# Mutating a minibinder against an EfeO-type cupredoxin-like protein

The target is an EfeO-type cupredoxin-like domain-containing protein from Chloroflexota.

Target sequence: MRKNLAWLAVASLLSVACFNAEARTVPAPEEIDVSQASASAIHISAKGYQFDLPASSAKAGTIDFVVHNDSLNEHEFVIVPYEGDRYGMPIGEIEPFGGGETKALRVQLQPGSYRFVCLVISVVNGTPKSDMSRGMNAAFEVTR

Starting binder: MTAYEFVLEFLGAVLSREELQAFLAEISKQPLTDEDFDRFLETFRIDPDLRQAVKLKWQRYRAR

Structure prediction before any mutation:
């Protein structure tokens, strides 16, 4: 638990001068009830060790992702910036959920390149493998 | 989640007992940077295909 990073964000608000207040008003990623997902929500299926996407891009702004786990295994859904063959800091997640379950995530995305990944690690024939390395790493572009 | 719990939960499946003890000893000396963490993954010869997932778990843990 890294409370100091959260306190640093609070401390920057206390420094006063209202110059960059708009950057601090961007809503944090939020798991929402599936019934609250917008009509324009992107519906994703996690099947086997792949994310099935209806499209590989969307316009920037508030995006609702509805993720259905169509497998027998627990999976998660993690959004990671991806530019120049490098991953950035994860910016949103649905924590691991079981087969047959559906979860929804509301997130603000800026224009850029992203990856959807599952970071669950399991042992396959005596060797640890991540779901990411088994195929749960889907490219997604966000445009103006 | 404590640093000890992170190590057991996410690295316990990929490191030997001796490697876990060495890693825990190192993190008790000073806070790790992302570069230090990358060095440990290379030192313990974590499978390249697995390293990215472990690093993303580490970064997520740090952000919380």
């Amino acid at each position: 638990m890294r409370k100091n990073l959260a306190w640093l964000a609070v401390a920057s608000l206390l420094s006063v001068a209202c110059f960059n207040a708009e950057a601090r008003t961007v809503p944090a990623p939020e798991e929402i009830d599936v019934s609250q997902a917008s009509a324009s929500a992107i519906h994703i299926s996690a099947k086997g060790y792949q994310f099935d996407l209806p499209a590989s891009s969307a316009k920037a702004g508030t995006i609702d992702f509805v993720v259905h786990n169509d497998s027998l295994n627990e999976h998660e859904f993690v959004i990671v910036p991806y530019e120049g063959d490098r991953y950035g800091m994860p910016i949103g997640e649905i924590e691991p959920f079981g087969g047959g379950e559906t979860k929804a995530l509301r997130v603000q995305l800026q224009p850029g390149s992203y990856r959807f990944v599952c970071l669950v690690i399991s042992v396959v024939n005596g060797t640890p493998k991540s779901d990411m390395s088994r195929g749960m790493n889907a490219a997604f572009e966000v445009t103006r | 989640m404590t640093a000890y719990e992170f190590v057991l939960e996410f690295l316990g499946a990929v490191l030997s007992r001796e490697e876990l003890q060495a890693f825990l000893a190192e993190i008790s000396k000073q806070p790790l940077t992302d570069e230090d963490f990358d060095r440990f993954l290379e030192t313990f010869r974590i499978d390249p295909d697995l390293r990215q997932a472990v690093k993303l778990k580490w970064q997520r843990y740090r952000a919380r």

Every structure and binding outcome here comes from prediction, with nothing measured in the lab.

## Round 1

The first mutations are L50->Y and R62->Y, both in the binder's helix 4. L50 rests against the target's I121, K129 and S130, while R62 has no consistent partner.

The pair is predicted to diminish binding, so the starting design remains the running best. The variant cannot be placed on the target with confidence. A rigid ring may fit poorly where leucine sat, although R62->Y could also contribute.

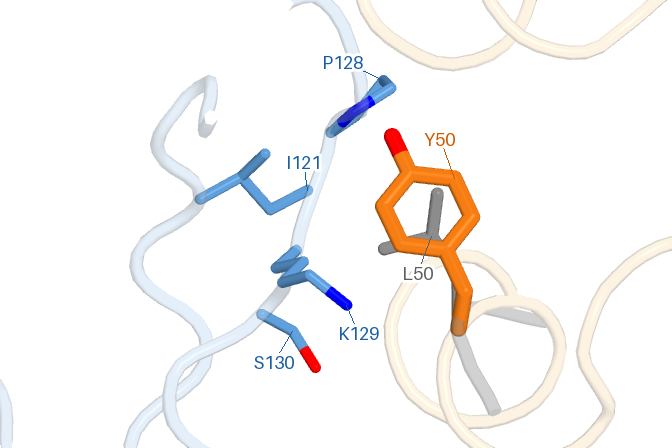
L50->Y near the target's I121, P128, K129 and S130, with the old side chain in gray, the new one in orange and target residues in blue. Only one of the repeated predictions is pictured each time, with dashes for its possible hydrogen bonds; some don't hold up in repeat predictions, and the text doesn't count them.

## Round 2

V54->F and K57->W both sit in helix 4. V54 only grazes the target's I121. K57 lies along the target's L119 and I121 and hydrogen bonds to the L119 backbone.

Predicted binding diminishes, and neither mutation is kept. No reliable complex emerges. Tryptophan probably cannot reproduce the hydrogen bond made by lysine's flexible tip, and two new rings may crowd the surface around I121.

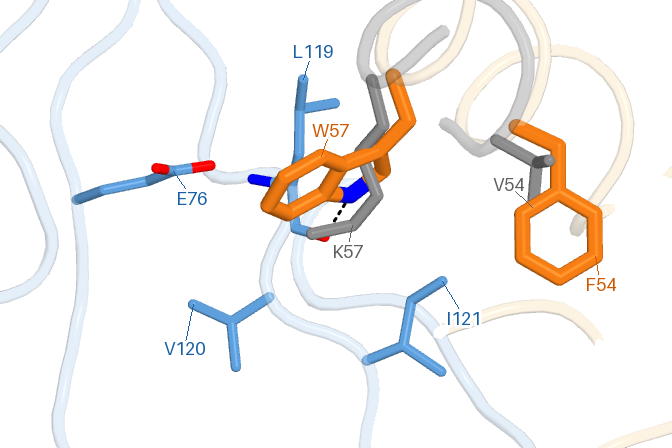
K57->W and V54->F beside the target's E76, L119, V120 and I121.

## Round 3

This round combines K57->R with Q59->A. K57 supplies that backbone hydrogen bond, and Q59, also in helix 4, touches the target's loop residues M89 and P90.

Binding is predicted to stay about the same, so the running best stands. R57 keeps the hydrogen bond and contact with the target's L119 but loses I121. A59 reaches only M89, and the binder shifts, taking its L56 off the target's P90. Arginine, another long, positive hydrogen bond donor, seems a workable substitute for lysine.

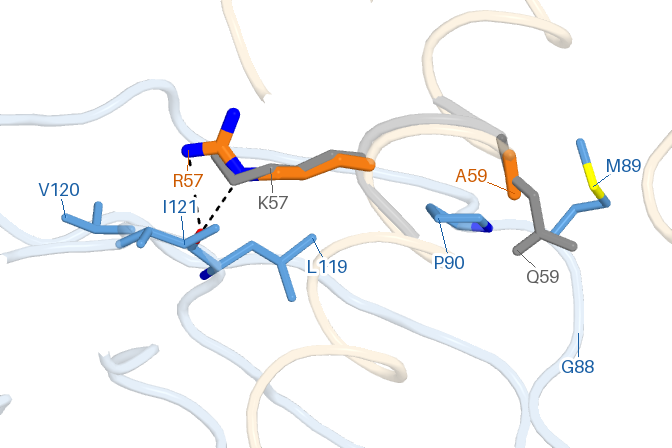
K57->R and Q59->A with the target's M89, P90, L119 and I121.

## Round 4

Q59->A is now paired with L8->I. Q59 meets the target's M89 and P90, whereas L8, in helix 1, makes no lasting contact.

The prediction is again essentially unchanged, and the pair is dropped. The binder moves, A59 retains M89, and I8 stays out of the interface. Glutamine's amide appears dispensable at 59.

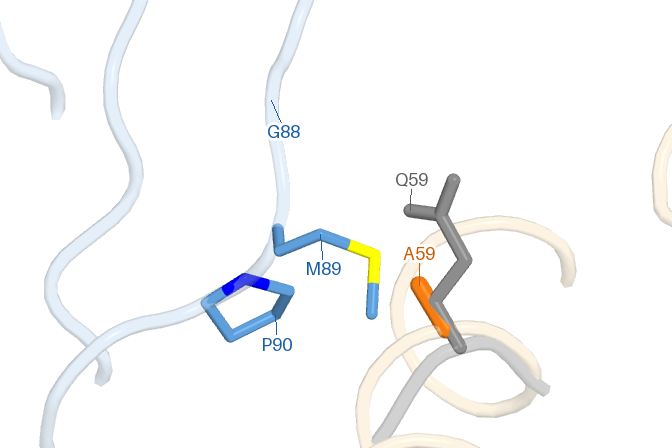
Q59->A next to the target's G88, M89 and P90.

## Round 5

Next come L41->M in helix 3 and L56->M in helix 4. L41 has no regular target contact, but L56 nestles among the target's V80, Y87, P90, L119 and M132.

These leave predicted binding roughly level and are not carried forward. M56 touches the same residues and M41 gains no partner, while a shift in pose separates the binder's A53 from the target's M132. This hydrophobic patch apparently accepts a flexible nonpolar side chain of about leucine's size.

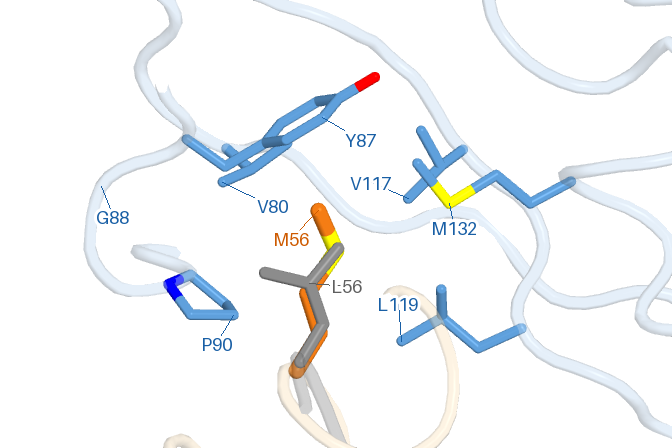
L56->M among the target's V80, Y87, P90, L119 and M132.

## Round 6

A13->I, in the loop after helix 1, is tried with Q59->A. A13 just brushes the target's P128, and Q59 contacts its M89 and P90.

Together they are predicted to boost binding, and both enter the running best. I13 lies against the target's strand residues I121, S122 and V123. A59 keeps M89, and as the binder resettles, its V14 leaves the target's P128. Since Q59->A brought no gain in two other pairings, the likelier cause is isoleucine covering nonpolar surface that alanine could not reach.

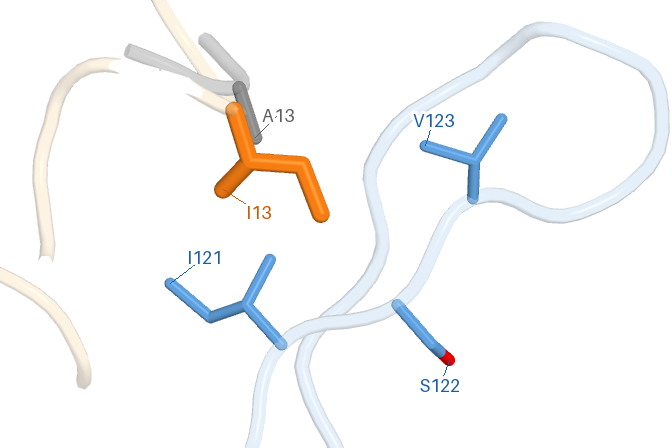
A13->I alongside the target's I121, S122 and V123.

## Round 7

V14->A and L56->A shorten two hydrophobic side chains. The binder's loop residue V14 now touches the target's I121, and L56 occupies the patch formed by V80, Y87, P90, L119 and M132.

This is predicted to diminish binding sharply, and the running best is unchanged. The variant has no dependable placement. Methionine was tolerated at 56, so alanine probably leaves too much of the patch uncovered, though the loss at 14 may add to the damage.

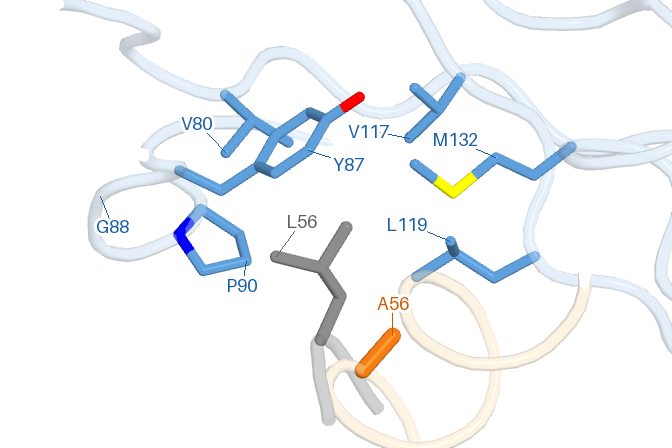
L56->A, overlaid on the earlier design's pose, with the target's V80, Y87, P90, L119 and M132.

## Round 8

The mutations are E9->R and V14->I. E9, in helix 1, has no stable target partner, while V14 leans on the target's I121.

The modelled effect is a boost in binding, and both are carried forward. R9 finds no partner either, I14 only skims the target's I121 and P128, and the binder's L56 loses the target's P90. These contacts do not explain the gain, and neither mutation can be credited separately.

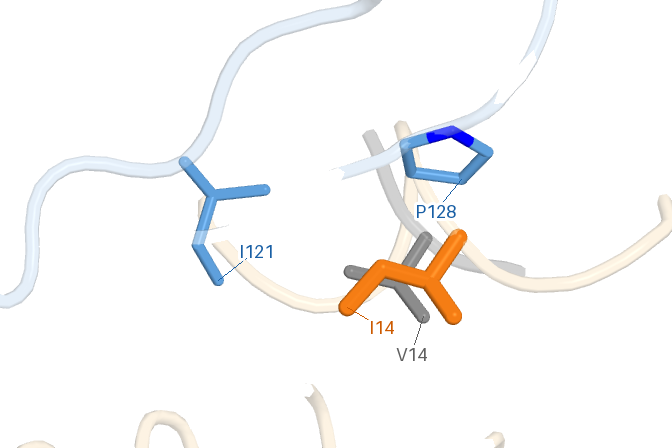
V14->I near the target's I121 and P128.

## Round 9

D49->E and L50->W change neighbors in helix 4. D49 touches the target's S133, and L50 now sits against I121, P128, K129 and S130.

Predicted binding diminishes greatly, so both are discarded. No trustworthy binding arrangement is found. As in round 1, a large ring at 50 may be too bulky for this strand surface, but the longer acid at 49 cannot be ruled out.

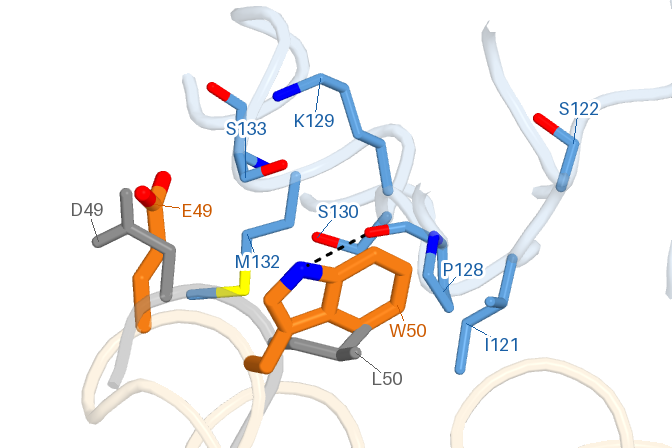
L50->W and D49->E facing the target's I121, P128, K129, S130 and S133.

## Round 10

L50->Y returns, this time with A59->F. L50 contacts the target's I121, P128, K129 and S130, and A59 contacts M89.

The combination is predicted to diminish binding by a wide margin and is not kept. Y50 holds on to I121 and P128 but loses K129 and S130, while F59 reaches M89 and P90. The binder's I13 trades the target's S122 for P128. Tyrosine seems unable to seat as leucine does, and the added contact at 59 evidently does not rescue the pair.

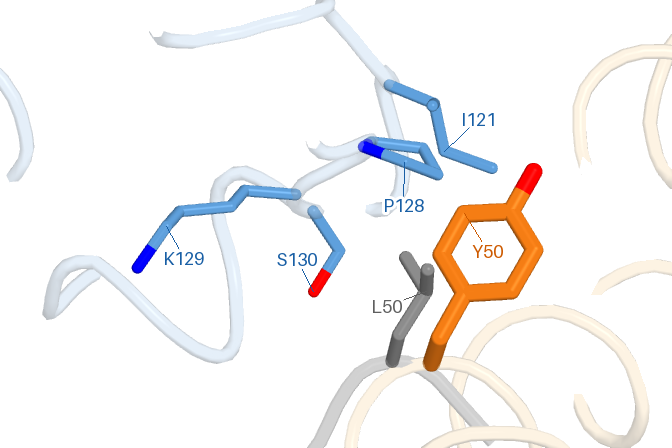
L50->Y with the target's I121, P128, K129 and S130.

## Round 11

Here the helix 4 mutations are L50->I and Q52->Y. L50 covers the target's I121, P128, K129 and S130, and Q52 lies against Y87 and M132.

A large drop in binding is predicted, leaving the running best in place. Both new residues keep their predecessors' partners, but the binder's L56 loses the target's Y87 and M132 while regaining P90. The binder's K57 also gains a salt bridge to the target's E76. Either the ring at 52 or the different branching at 50 may nudge L56 off its patch, at a cost the salt bridge does not repay.

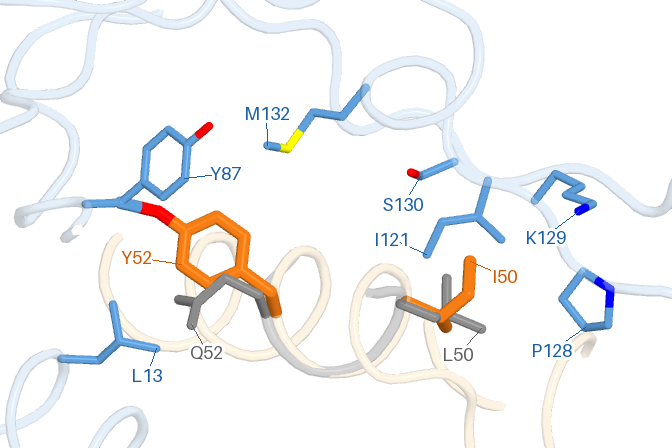
L50->I and Q52->Y near the target's Y87, I121, P128, K129, S130 and M132, with the old binder overlaid on the new pose.

## Round 12

I13->T is paired with A53->Q. The binder's I13 currently touches the target's S122 and V123, while A53, in helix 4, has only glancing contact with L119, S130 and M132.

Binding is predicted to diminish steeply, and neither is retained. The complex can no longer be modelled with confidence. Threonine is smaller and more polar than isoleucine, so it may give back the gain of round 6. Glutamine may also be too long for the space at 53.

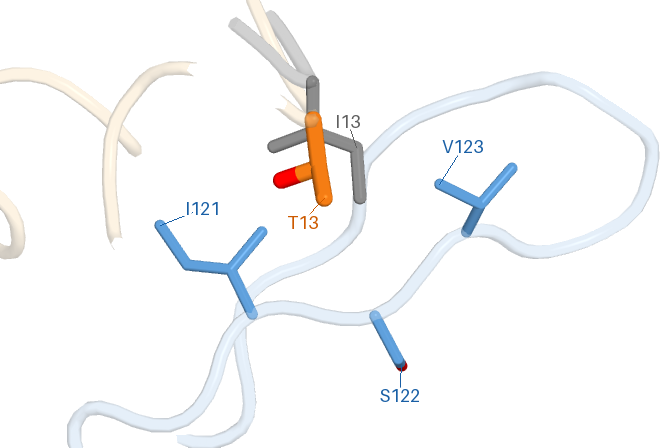
I13->T beside the target's I121, S122 and V123.

## Round 13

This round tries I14->M with L50->W. I14 lightly touches the target's I121 and P128, which L50 also contacts, along with K129 and S130.

The pair is predicted to diminish binding severely and is set aside. Its position on the target is uncertain. Every variant with an aromatic residue at 50 has now lost ground, whatever the accompanying mutation, which points to poor fit there. Methionine's own effect at 14 is unresolved.

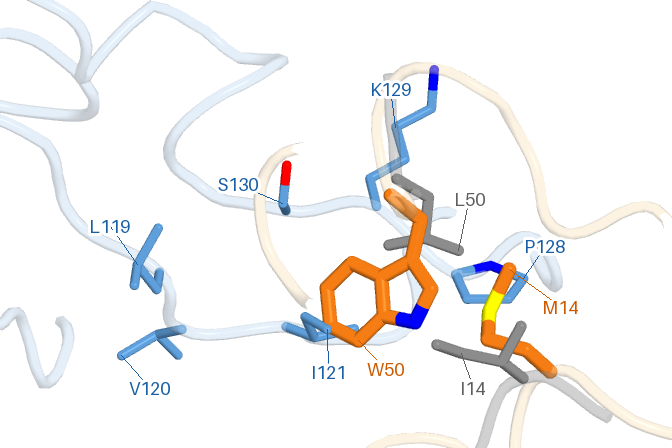
L50->W and I14->M, overlaid on the earlier design's pose, near the target's L119, I121, P128, K129 and S130.

## Round 14

F40->L lies in helix 3, and D47->E in the loop leading to helix 4. Neither original residue makes sustained contact with the target.

They are predicted to boost binding and join the running best. L40 and E47 also stay out of the interface, so contacts offer no explanation. A change in the binder's internal packing, or in how helix 4 is presented, is one possibility.

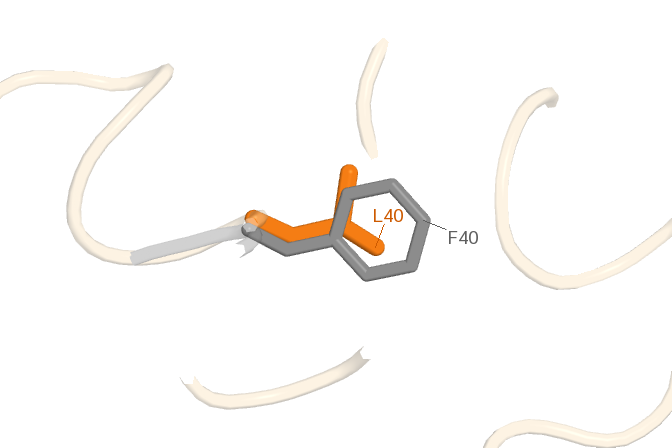
F40->L, with no target residue close enough to be drawn.

## Round 15

The mutations are I27->V in helix 2 and D34->P in helix 3. Neither I27 nor D34 has a persistent partner on the target.

Predicted binding gets a boost, and both are kept. The new residues make no steady target contact, but the binder's R60 now reaches the target's V78. Proline often suits the start of a helix, so P34 might steady the fold, though its effect cannot be separated from that of V27.

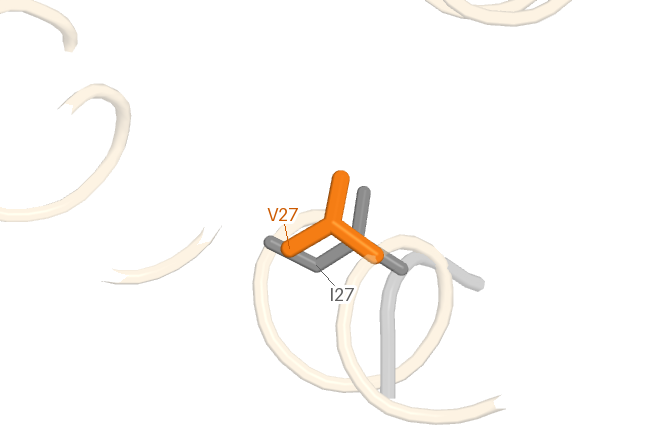
I27->V, too far from the target for any of its residues to appear.

## Round 16

Q30->R changes a binder loop residue with no regular target contact. R60->W replaces a helix 4 arginine that forms salt bridges with the target's E76 and E95 and touches V78 and P90.

The predicted result is about even, so the running best stays. R30 gains no partner. W60 lies along the target's P90, I91, G92 and E93 and hydrogen bonds to E93. The salt bridges from position 60 disappear, the binder's K57 loses its L119 hydrogen bond and I121 contact, and R64 loses its salt bridge to the target's E93. The ring's new contacts plausibly just offset those losses.

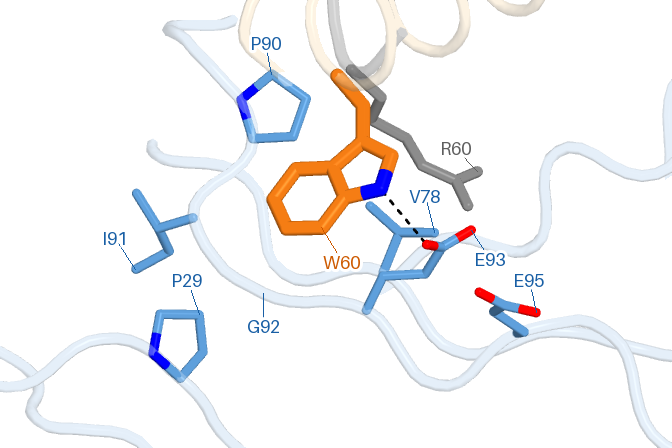
R60->W with the target's V78, P90, I91, G92, E93 and E95.

## The best design and what the target favors

The best design comes from round 15 and carries E9->R, A13->I, V14->I, I27->V, D34->P, F40->L, D47->E and Q59->A. It is predicted to bind far better than the starting design, with a confidently modelled interface.

Final binder: MTAYEFVLRFLGIILSREELQAFLAEVSKQPLTPEDFDRLLETFRIEPDLRQAVKLKWARYRAR

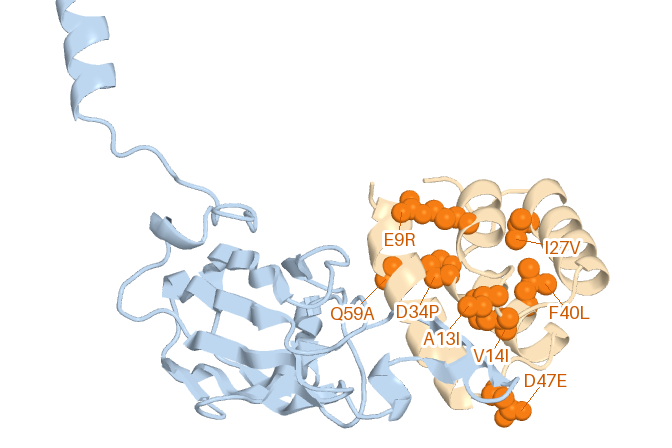
The whole final complex, with the target in pale blue, the binder in pale orange and side chains that differ from the start as orange spheres.

The predictions favor a binder that grips mainly through helix 4, helped by the loop after helix 1. Since mutations came in pairs, individual preferences are inferences. Binder position 56 wants a medium-sized hydrophobic side chain, leucine or methionine, against the target's Y87, P90, L119 and M132. Leucine is favored at 50, over the target's I121, P128, K129 and S130. Isoleucine at 13 covers the target's I121 to V123, supported by another at 14.

Binder position 57 suits lysine or arginine, donating a hydrogen bond to the target's L119 backbone. The target's acidic E76, E93 and E95 are met by the binder's R60 and R64, with Y61 hydrogen bonding to E95, although tryptophan is tolerated at 60. Alanine suffices at 59, and the binder's D49, Q52 and small A53 are best left as they are.

The clearest thing to avoid is an aromatic residue at 50. The predictions also caution against isoleucine at 50 with tyrosine at 52, large rings at 54 and 57 together, alanine at 14 and 56 together, and polar replacements at 13 and 53 together. Positions outside the interface deserve attention too, since two of the predicted gains come entirely from mutations there.